A phenylalanine on a helix of the target, a GIY-YIG domain-containing protein from Bacillales, marked the binding site. It formed a hydrophobic patch with a nearby isoleucine, amid polar and positively charged side chains.

Target sequence: MVPSKKELVNHLEEKMTNQDIGKIYNISFQKVIQLTKKYELNQNQLRKVNKLIVYMHMFNGKVVYIGSGLWYRCRRYTNRRNIEHKQLMKDGKIEYKIIAEFEDEEAARSLEQKLIKKYKSKGEATFNKQLK

Starting minibinder, 93 residues: QFLDEIREQAEEIAFQVFAKNGIDDAKMDKFVAKLAKEQAKAKDMKQLRAKVEDVIKEKKPDFSKDEQKVVDLLLGEIENFFTVLEKLLKEEQ

Predicted complex (target, then binder):
């Protein structure tokens, strides 16, 4: 079964990777790429690939990581040090949330730091390194 | 452009294979930076495939024997990516 055009648009706007989309429908990520071309969709436009985002990773209803960057940073495996974090992502146990989009890198970094501080004060954001 | 989407997918494949198989971040970042640079030179899918495969096949004296096995795995994944994608695009016509 393949996603409809509307379903695919929604997934791309959520900044899902082609591999993540493929897993939902049990199709290859190459098929996802072919479908975007068939439906005359522009992945980069729908993903807003030039916008900076601030995002959260959630597990069991708690914020475990906050990051910022381009669209792919949200769902990309982060392999530095945090083996538990990486395993949760690999197992599909992380819920992803886009908090905001920015043109300005400094604005994105500022919000990221504010959120890290907020959630660490609550005993959350455990996969983020300690603030300086 | 559609070619930009293919470039991004090739980079993501490289990140996933290296991260899953324990290549350290410095080597991974250096490789992906080189890949992005060479991919930007390609003007069509045939050139893109050639550029990506050439970067992977380039000698890497810093990589151990086990790390070279990961590079070989990446080459296989990239070849499969392009082969399957090219077939699907032909079926679309």
């Amino acid at each position: 079964m393949v996603p409809s055009k509307k379903e695919l648009v929604n997934h791309l706007e959520e900044k899902m990777t082609n591999q993540d989309i493929g897993k939902i429908y049990n199709i290859s990520f190459q098929k996802v790429i072919q479908l975007t071309k068939k439906y005359e969709l522009n992945q980069n436009q729908l993903r807003k690939v030039n916008k900076l985002i601030v995002y959260m990773h959630m597990f069991n209803g708690k914020v475990v990581y906050i990051g910022s960057g381009l669209w792919y940073r949200c769902r990309r495996y982060t392999n530095r040090r945090n083996i538990e974090h990486k395993q949760l992502m690999k197992d599909g146990k992380i819920e992803y949330k886009i908090i905001a989009e920015f043109e300005d890198e400094e604005a994105a970094r500022s919000l990221e730091q504010k959120l890290i501080k907020k959630y660490k004060s609550k005993g959350e954001a455990t996969f983020n390194k300690q603030l300086k | 452009q559609f070619l930009d989407e293919i470039r991004e997918q090739a980079e993501e494949i490289a990140f996933q294979v290296f991260a899953k198989n324990g290549i350290d971040d410095a080597k991974m970042d250096k490789f992906v930076a080189k890949l992005a640079k060479e991919q930007a030179k390609a003007k069509d899918m045939k050139q893109l495939r050639a550029k990506v495969e050439d970067v992977i096949k380039e000698k890497k004296p810093d990589f151990s024997k086990d790390e070279q096995k990961v590079v070989d795995l990446l080459l296989g994944e990239i070849e499969n990516f392009f082969t399957v994608l090219e077939k699907l695009l032909k079926e679309e016509q």

All structures and effects described here came from computation, not from experiment. Each design was made from the best one so far, called the reference, and compared with it.

## Design 1: L85N and L89W

Relative to the starting reference, L85N with L89W made the predicted interaction far weaker. On binder helix 4, L85 had rested against target Q30 and I33, and L89 against target K37. The variant could not be placed reliably. A polar amide beside I33, an oversized tryptophan, or both may have been responsible.

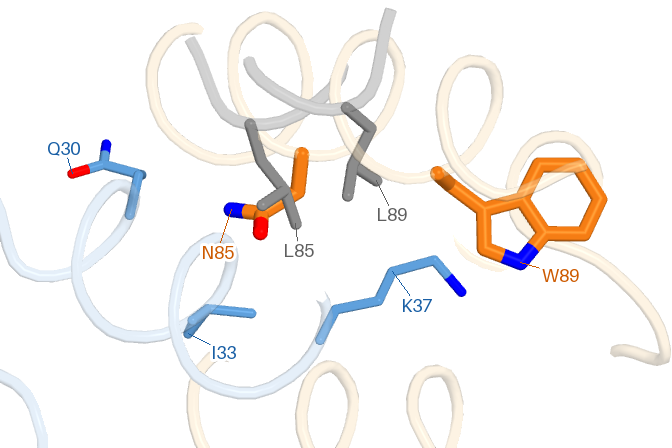
L85N and L89W overlaid on the reference pose, with old side chains gray, new ones orange, and target Q30, I33 and K37 blue. These views use one predicted model apiece and draw its polar contacts as dashes; the discussion ignores those that don't recur across predictions.

## Design 2: F81I and E92R

Much weaker binding was computed for F81I with E92R. Binder F81 had covered target F29, Q30 and I33, while E92 had hydrogen-bonded to target Q34 and touched K38. No dependable complex emerged. Isoleucine may have covered the patch less fully, and arginine may have been repelled by the lysine.

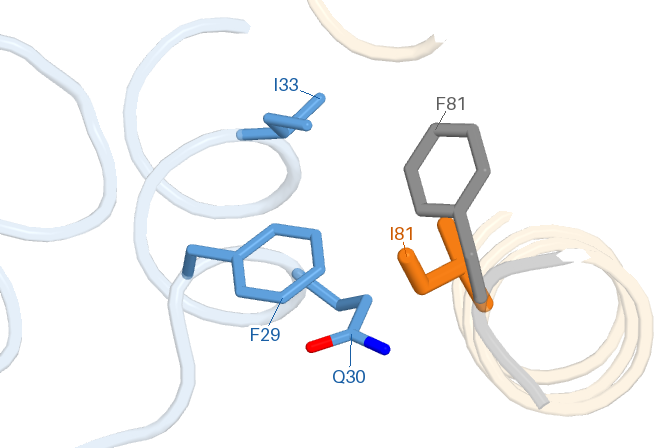
F81I overlaid on the reference pose beside target F29, Q30 and I33.

## Design 3: L85V and L89I

With L85V and L89I, predicted binding suffered badly. The leucines had met target Q30, I33 and K37, but the new contacts were uncertain. Both replacements were hydrophobic, which suggested that shape mattered too: side chains branched at the beta carbon pack differently and favor helices less.

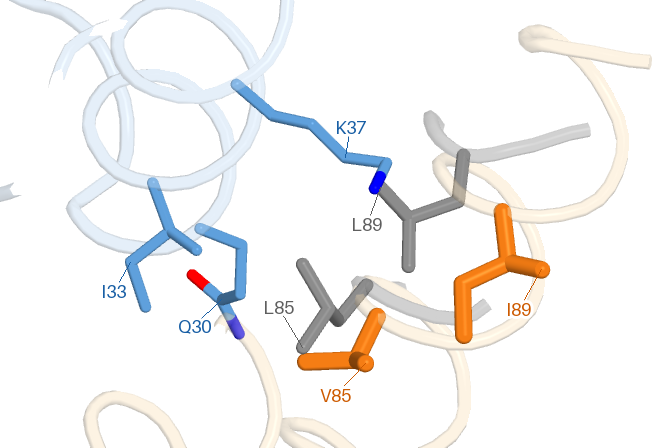
L85V and L89I overlaid on the reference pose near target Q30, I33 and K37.

## Design 4: K20Y and D25L

Compared with the reference, K20Y with D25L made the modelled interaction far weaker. Binder K20 had only grazed target K90, whereas D25, on helix 2, had formed a salt bridge with target R80. Leucine cannot pair charges, a plausible cost, although no reliable structure resulted and neither mutation was tried alone.

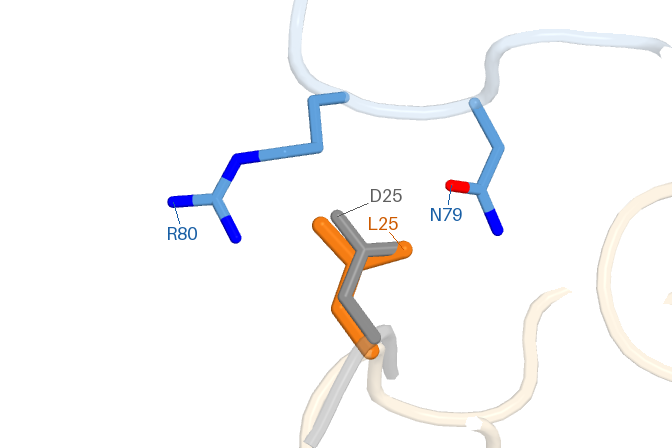
D25L overlaid on the reference pose beside target N79 and R80.

## Design 5: E12Q and L85N

The computed result for E12Q with L85N was much weaker binding. Binder E12, on helix 1, lost the charge that had paired with target R76, and position 85 lost its hydrophobic surface facing target Q30 and I33. The binding geometry was unresolved, and L85N again shared suspicion with a partner.

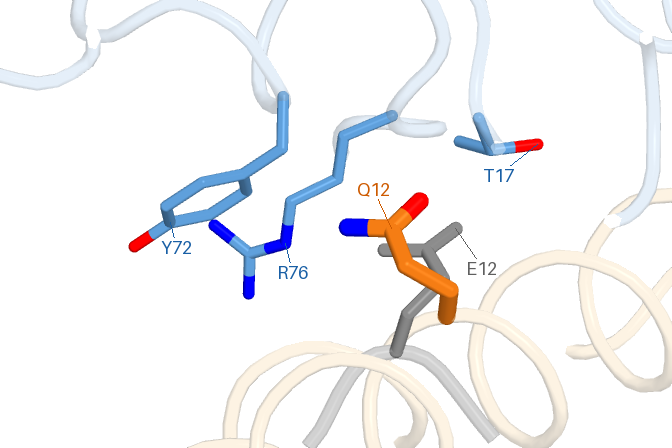
E12Q with target T17, Y72 and R76.

## Design 6: K20L and L88H

Under K20L and L88H, predicted binding fell steeply. Binder K20 had been marginal to the interface, but L88 had lain across target Q30, K31 and Q34. No trustworthy arrangement was found. A polar histidine ring may have fitted the carbon stems of those side chains less well than leucine.

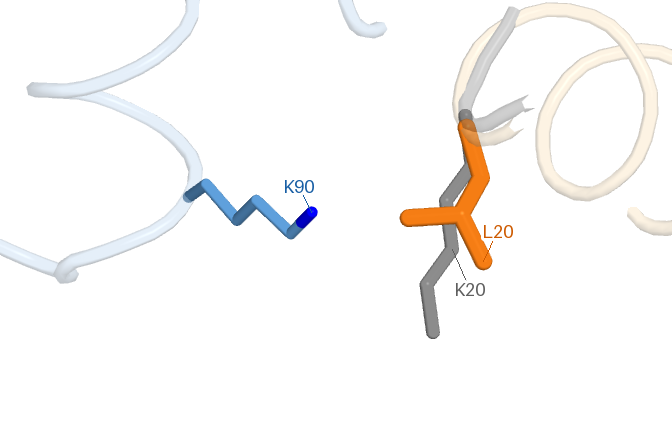
K20L overlaid on the reference pose near target K90.

## Design 7: E8K and L88F

Relative to the reference, E8K with L88F made the predicted interaction far weaker. Binder E8 had brushed target N44, V49 and W71, and the variant had no clear placement. Reversing that charge near a basic surface, or forcing a rigid ring into the space of binder L88, could explain the loss.

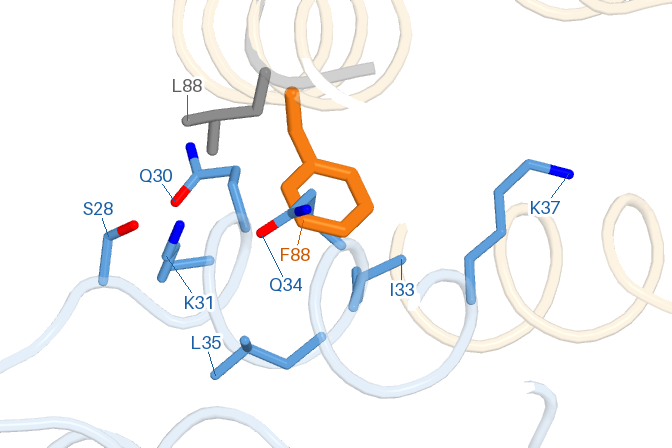
L88F overlaid on the reference pose among target residues including Q30, K31 and Q34.

## Design 8: E12A and L85Y

Far weaker binding was computed for E12A with L85Y. Alanine could not keep the salt bridge to target R76, and tyrosine may have crowded target Q30 and I33. Without a credible complex, these effects could not be separated. The starting design remained the reference.

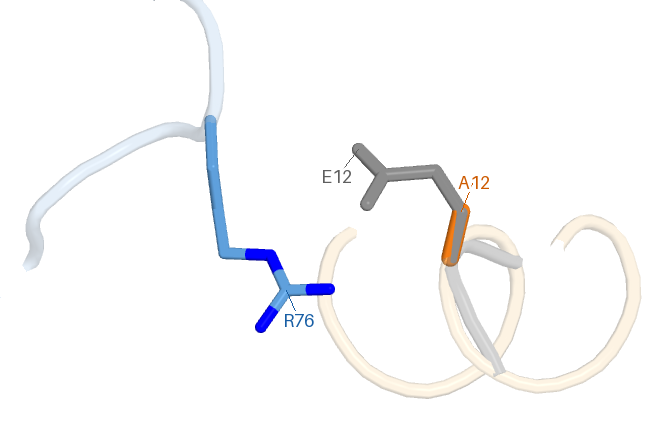
E12A overlaid on the reference pose beside target R76.

## Design 9: E5D and E8T

With E5D and E8T, predicted binding improved. On binder helix 1, D5 kept the glutamate's packing against target Q43 and its hydrogen bond to that backbone, and also reached the backbone of N44. Binder T8 replaced glancing contacts with a hydrogen bond to target N44 and packing against W71. Shorter polar groups apparently suited this spot, and both mutations were carried forward.

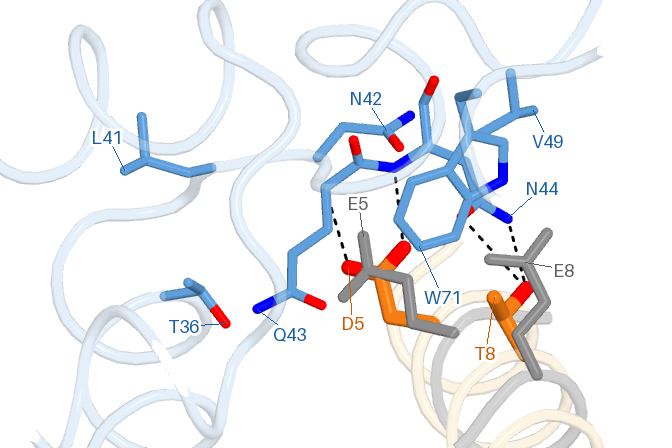
E5D and E8T with target residues including Q43, N44 and W71.

## Design 10: Q1S and E92L

Against the new reference, Q1S with E92L made the modelled interaction stronger. Binder position 1 skimmed target N42 before and after. L92 gave up the glutamate's hydrogen bond to target Q34 but lay along Q34, K37 and K38, whose carbon chains can accommodate a leucine. Target Q34 now bonded to the backbone of binder L88 and lost contact with L89. The contacts pointed to position 92 without isolating it, and both mutations were kept.

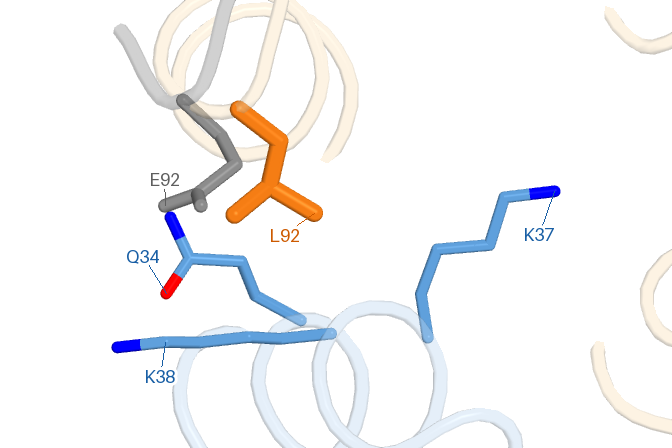
E92L with target Q34, K37 and K38.

## Design 11: Q16D and A19E

Essentially unaltered binding was computed for Q16D with A19E. Binder position 16 lost faint contacts with target R76 and Y77, while position 19 traded a backbone hydrogen bond to target N79 for packing against T78. Binder E12 and F15 gained contact with target W71 and Y72, respectively. Gains and losses seemed to cancel, and the reference stood.

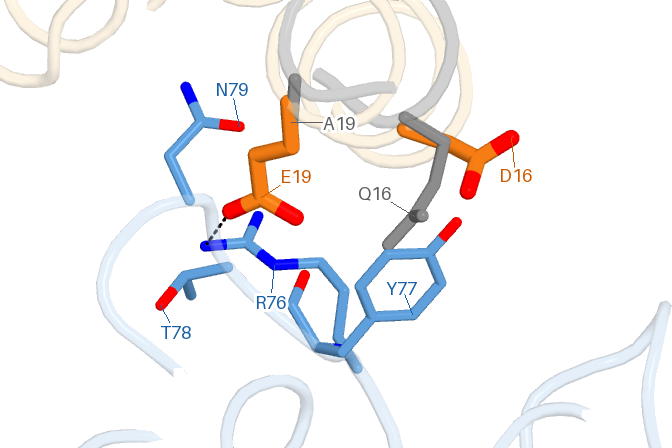
A19E and Q16D with target R76, Y77, T78 and N79.

## Design 12: D5Y and F81Y

With D5Y and F81Y, predicted binding suffered severely. No convincing placement remained. Tyrosine at binder position 5 removed the compact carboxylate that had bonded to the backbone of target Q43 and N44. At position 81 it added a hydroxyl near target F29 and I33, where burial may have been costly.

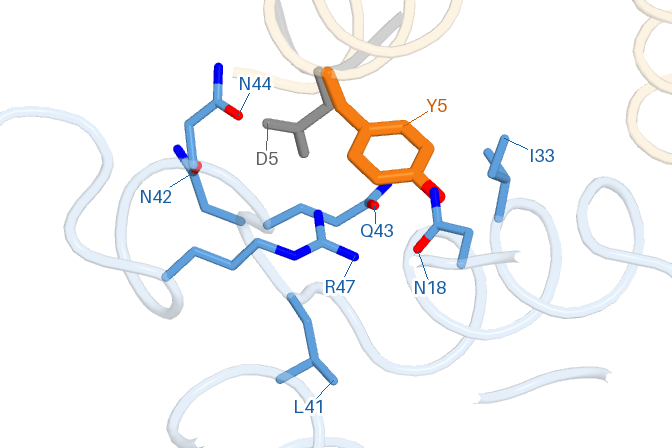
D5Y overlaid on the reference pose among target residues including N42, Q43 and N44.

## Design 13: A19D and M28V

Relative to the reference, A19D with M28V made the predicted interaction stronger. In place of the alanine's backbone bond to target N79, binder D19 formed a salt bridge with target R76, hydrogen-bonded to the Y77 backbone and packed against both residues. Binder V28 just reached R76, where methionine had made no lasting contact.

Nearby, binder F15 gained contact with target Y72, Q16 bonded to target Q19, and D25 shifted its packing from target R80 to T78. Binder E12 lost its salt bridge to R76, so that pairing seemed replaceable. D19 looked the likelier contributor, but the mutations were tried only together, and both entered the reference.

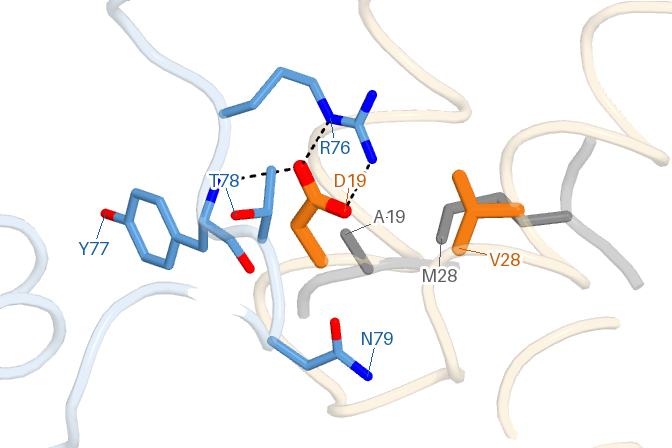
A19D and M28V with target R76, Y77, T78 and N79.

## Design 14: Q16D and L92D

Computed binding was about the same for Q16D with L92D. Binder D16 lost the glutamine's hydrogen bonds to target Q19 and Y72. D92 left target K37 and K38 but hydrogen-bonded to Q34, which released the binder's L88 backbone and touched L89 again. Polar contact may therefore have substituted for packing at position 92. Neither mutation was kept.

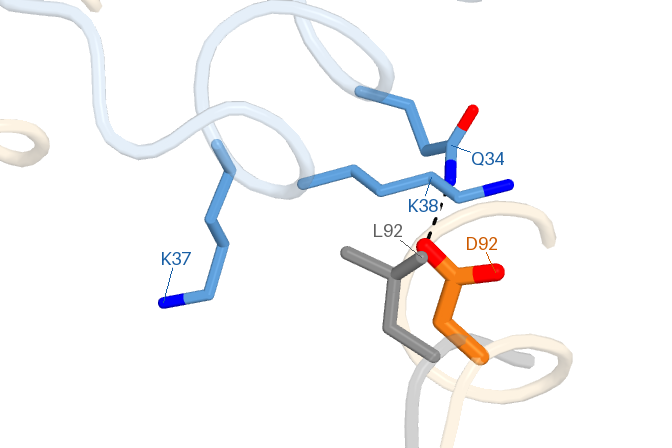
L92D with target Q34, K37 and K38.

## Design 15: F2R and D5Y

Under F2R and D5Y, predicted binding dropped sharply. Binder F2 had leaned on target I33 and K37, and D5 had held the backbone of target Q43 and N44. The binder now sat differently, with neither replacement in sustained contact. A positive charge near K37, bulk at position 5, or both probably dislodged this end of helix 1.

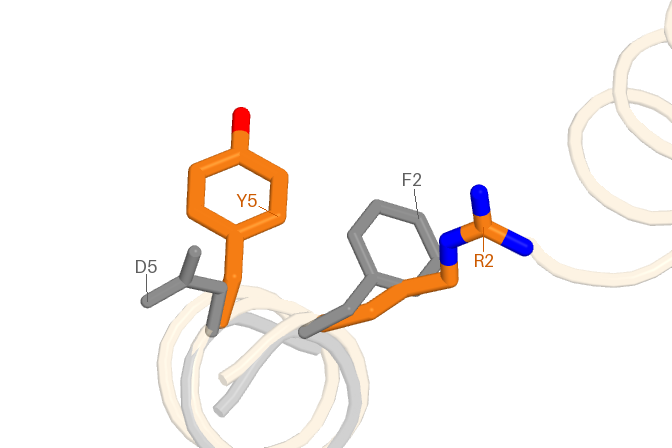
D5Y and F2R with the old binder overlaid on the new pose and no target residue near enough to draw.

## Design 16: D5T and Q16D

Compared with the reference, D5T with Q16D made the predicted interaction neither clearly stronger nor weaker. Binder T5 still touched target Q43 but lost the hydrogen bonds to the target backbone, and D16 made no persistent contact. Binder D25 moved its packing from target T78 back to R80. The contacts did not explain why losing those bonds cost so little. The reference was retained.

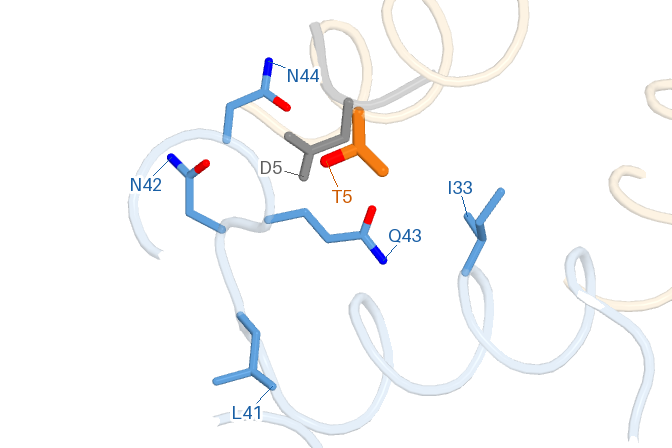
D5T with target I33, L41, N42, Q43 and N44.

## Design 17: I13R and L88M

Much weaker binding was computed for I13R with L88M. Binder I13 had sat against target F29, and L88 against target Q30, K31 and Q34. The variant's position could not be established. A charge pressed onto the hydrophobic patch was a likely penalty, although the more flexible methionine may have contributed.

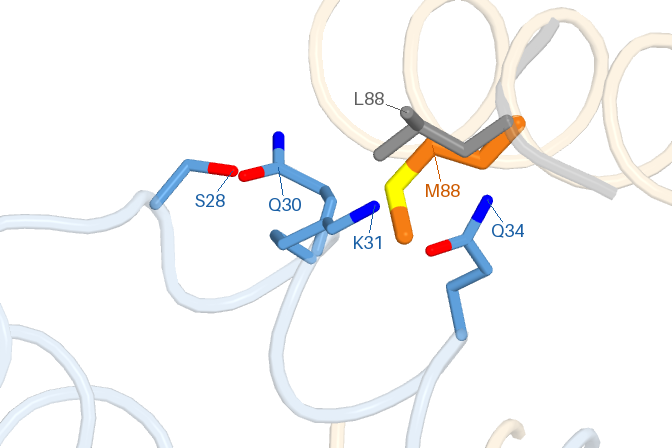
L88M overlaid on the reference pose near target S28, Q30, K31 and Q34.

## What the predictions favored

Design 13 was the best overall, with predicted binding far above that of the start. It carried Q1S, E5D, E8T, A19D, M28V and E92L.

Final sequence: SFLDDIRTQAEEIAFQVFDKNGIDDAKVDKFVAKLAKEQAKAKDMKQLRAKVEDVIKEKKPDFSKDEQKVVDLLLGEIENFFTVLEKLLKELQ

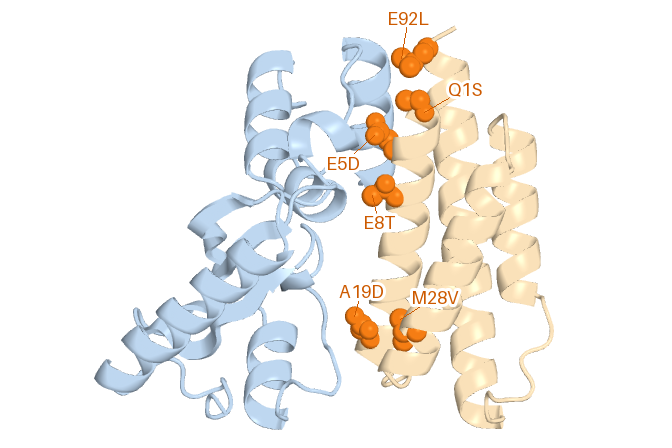
The final complex, with the target pale blue, the binder pale orange and side chains that differ from the start as orange spheres.

The predictions favored hydrophobic cover over the target helix bearing F29 and I33, supplied by binder F2, I13, F81, L85, L88 and L89. Every design that altered one of these fared far worse, although each carried two mutations.

Around that core, they favored short polar side chains: aspartate or threonine at binder position 5 by target Q43, threonine at 8 by target N44, and aspartates at 19 and 25 facing the target loop from R76 to R80. Binder positions 16 and 92 appeared more tolerant, with glutamine and leucine in the best design. The changes to avoid were tyrosine at position 5 and added charge, polarity, bulk or beta branching in the hydrophobic face.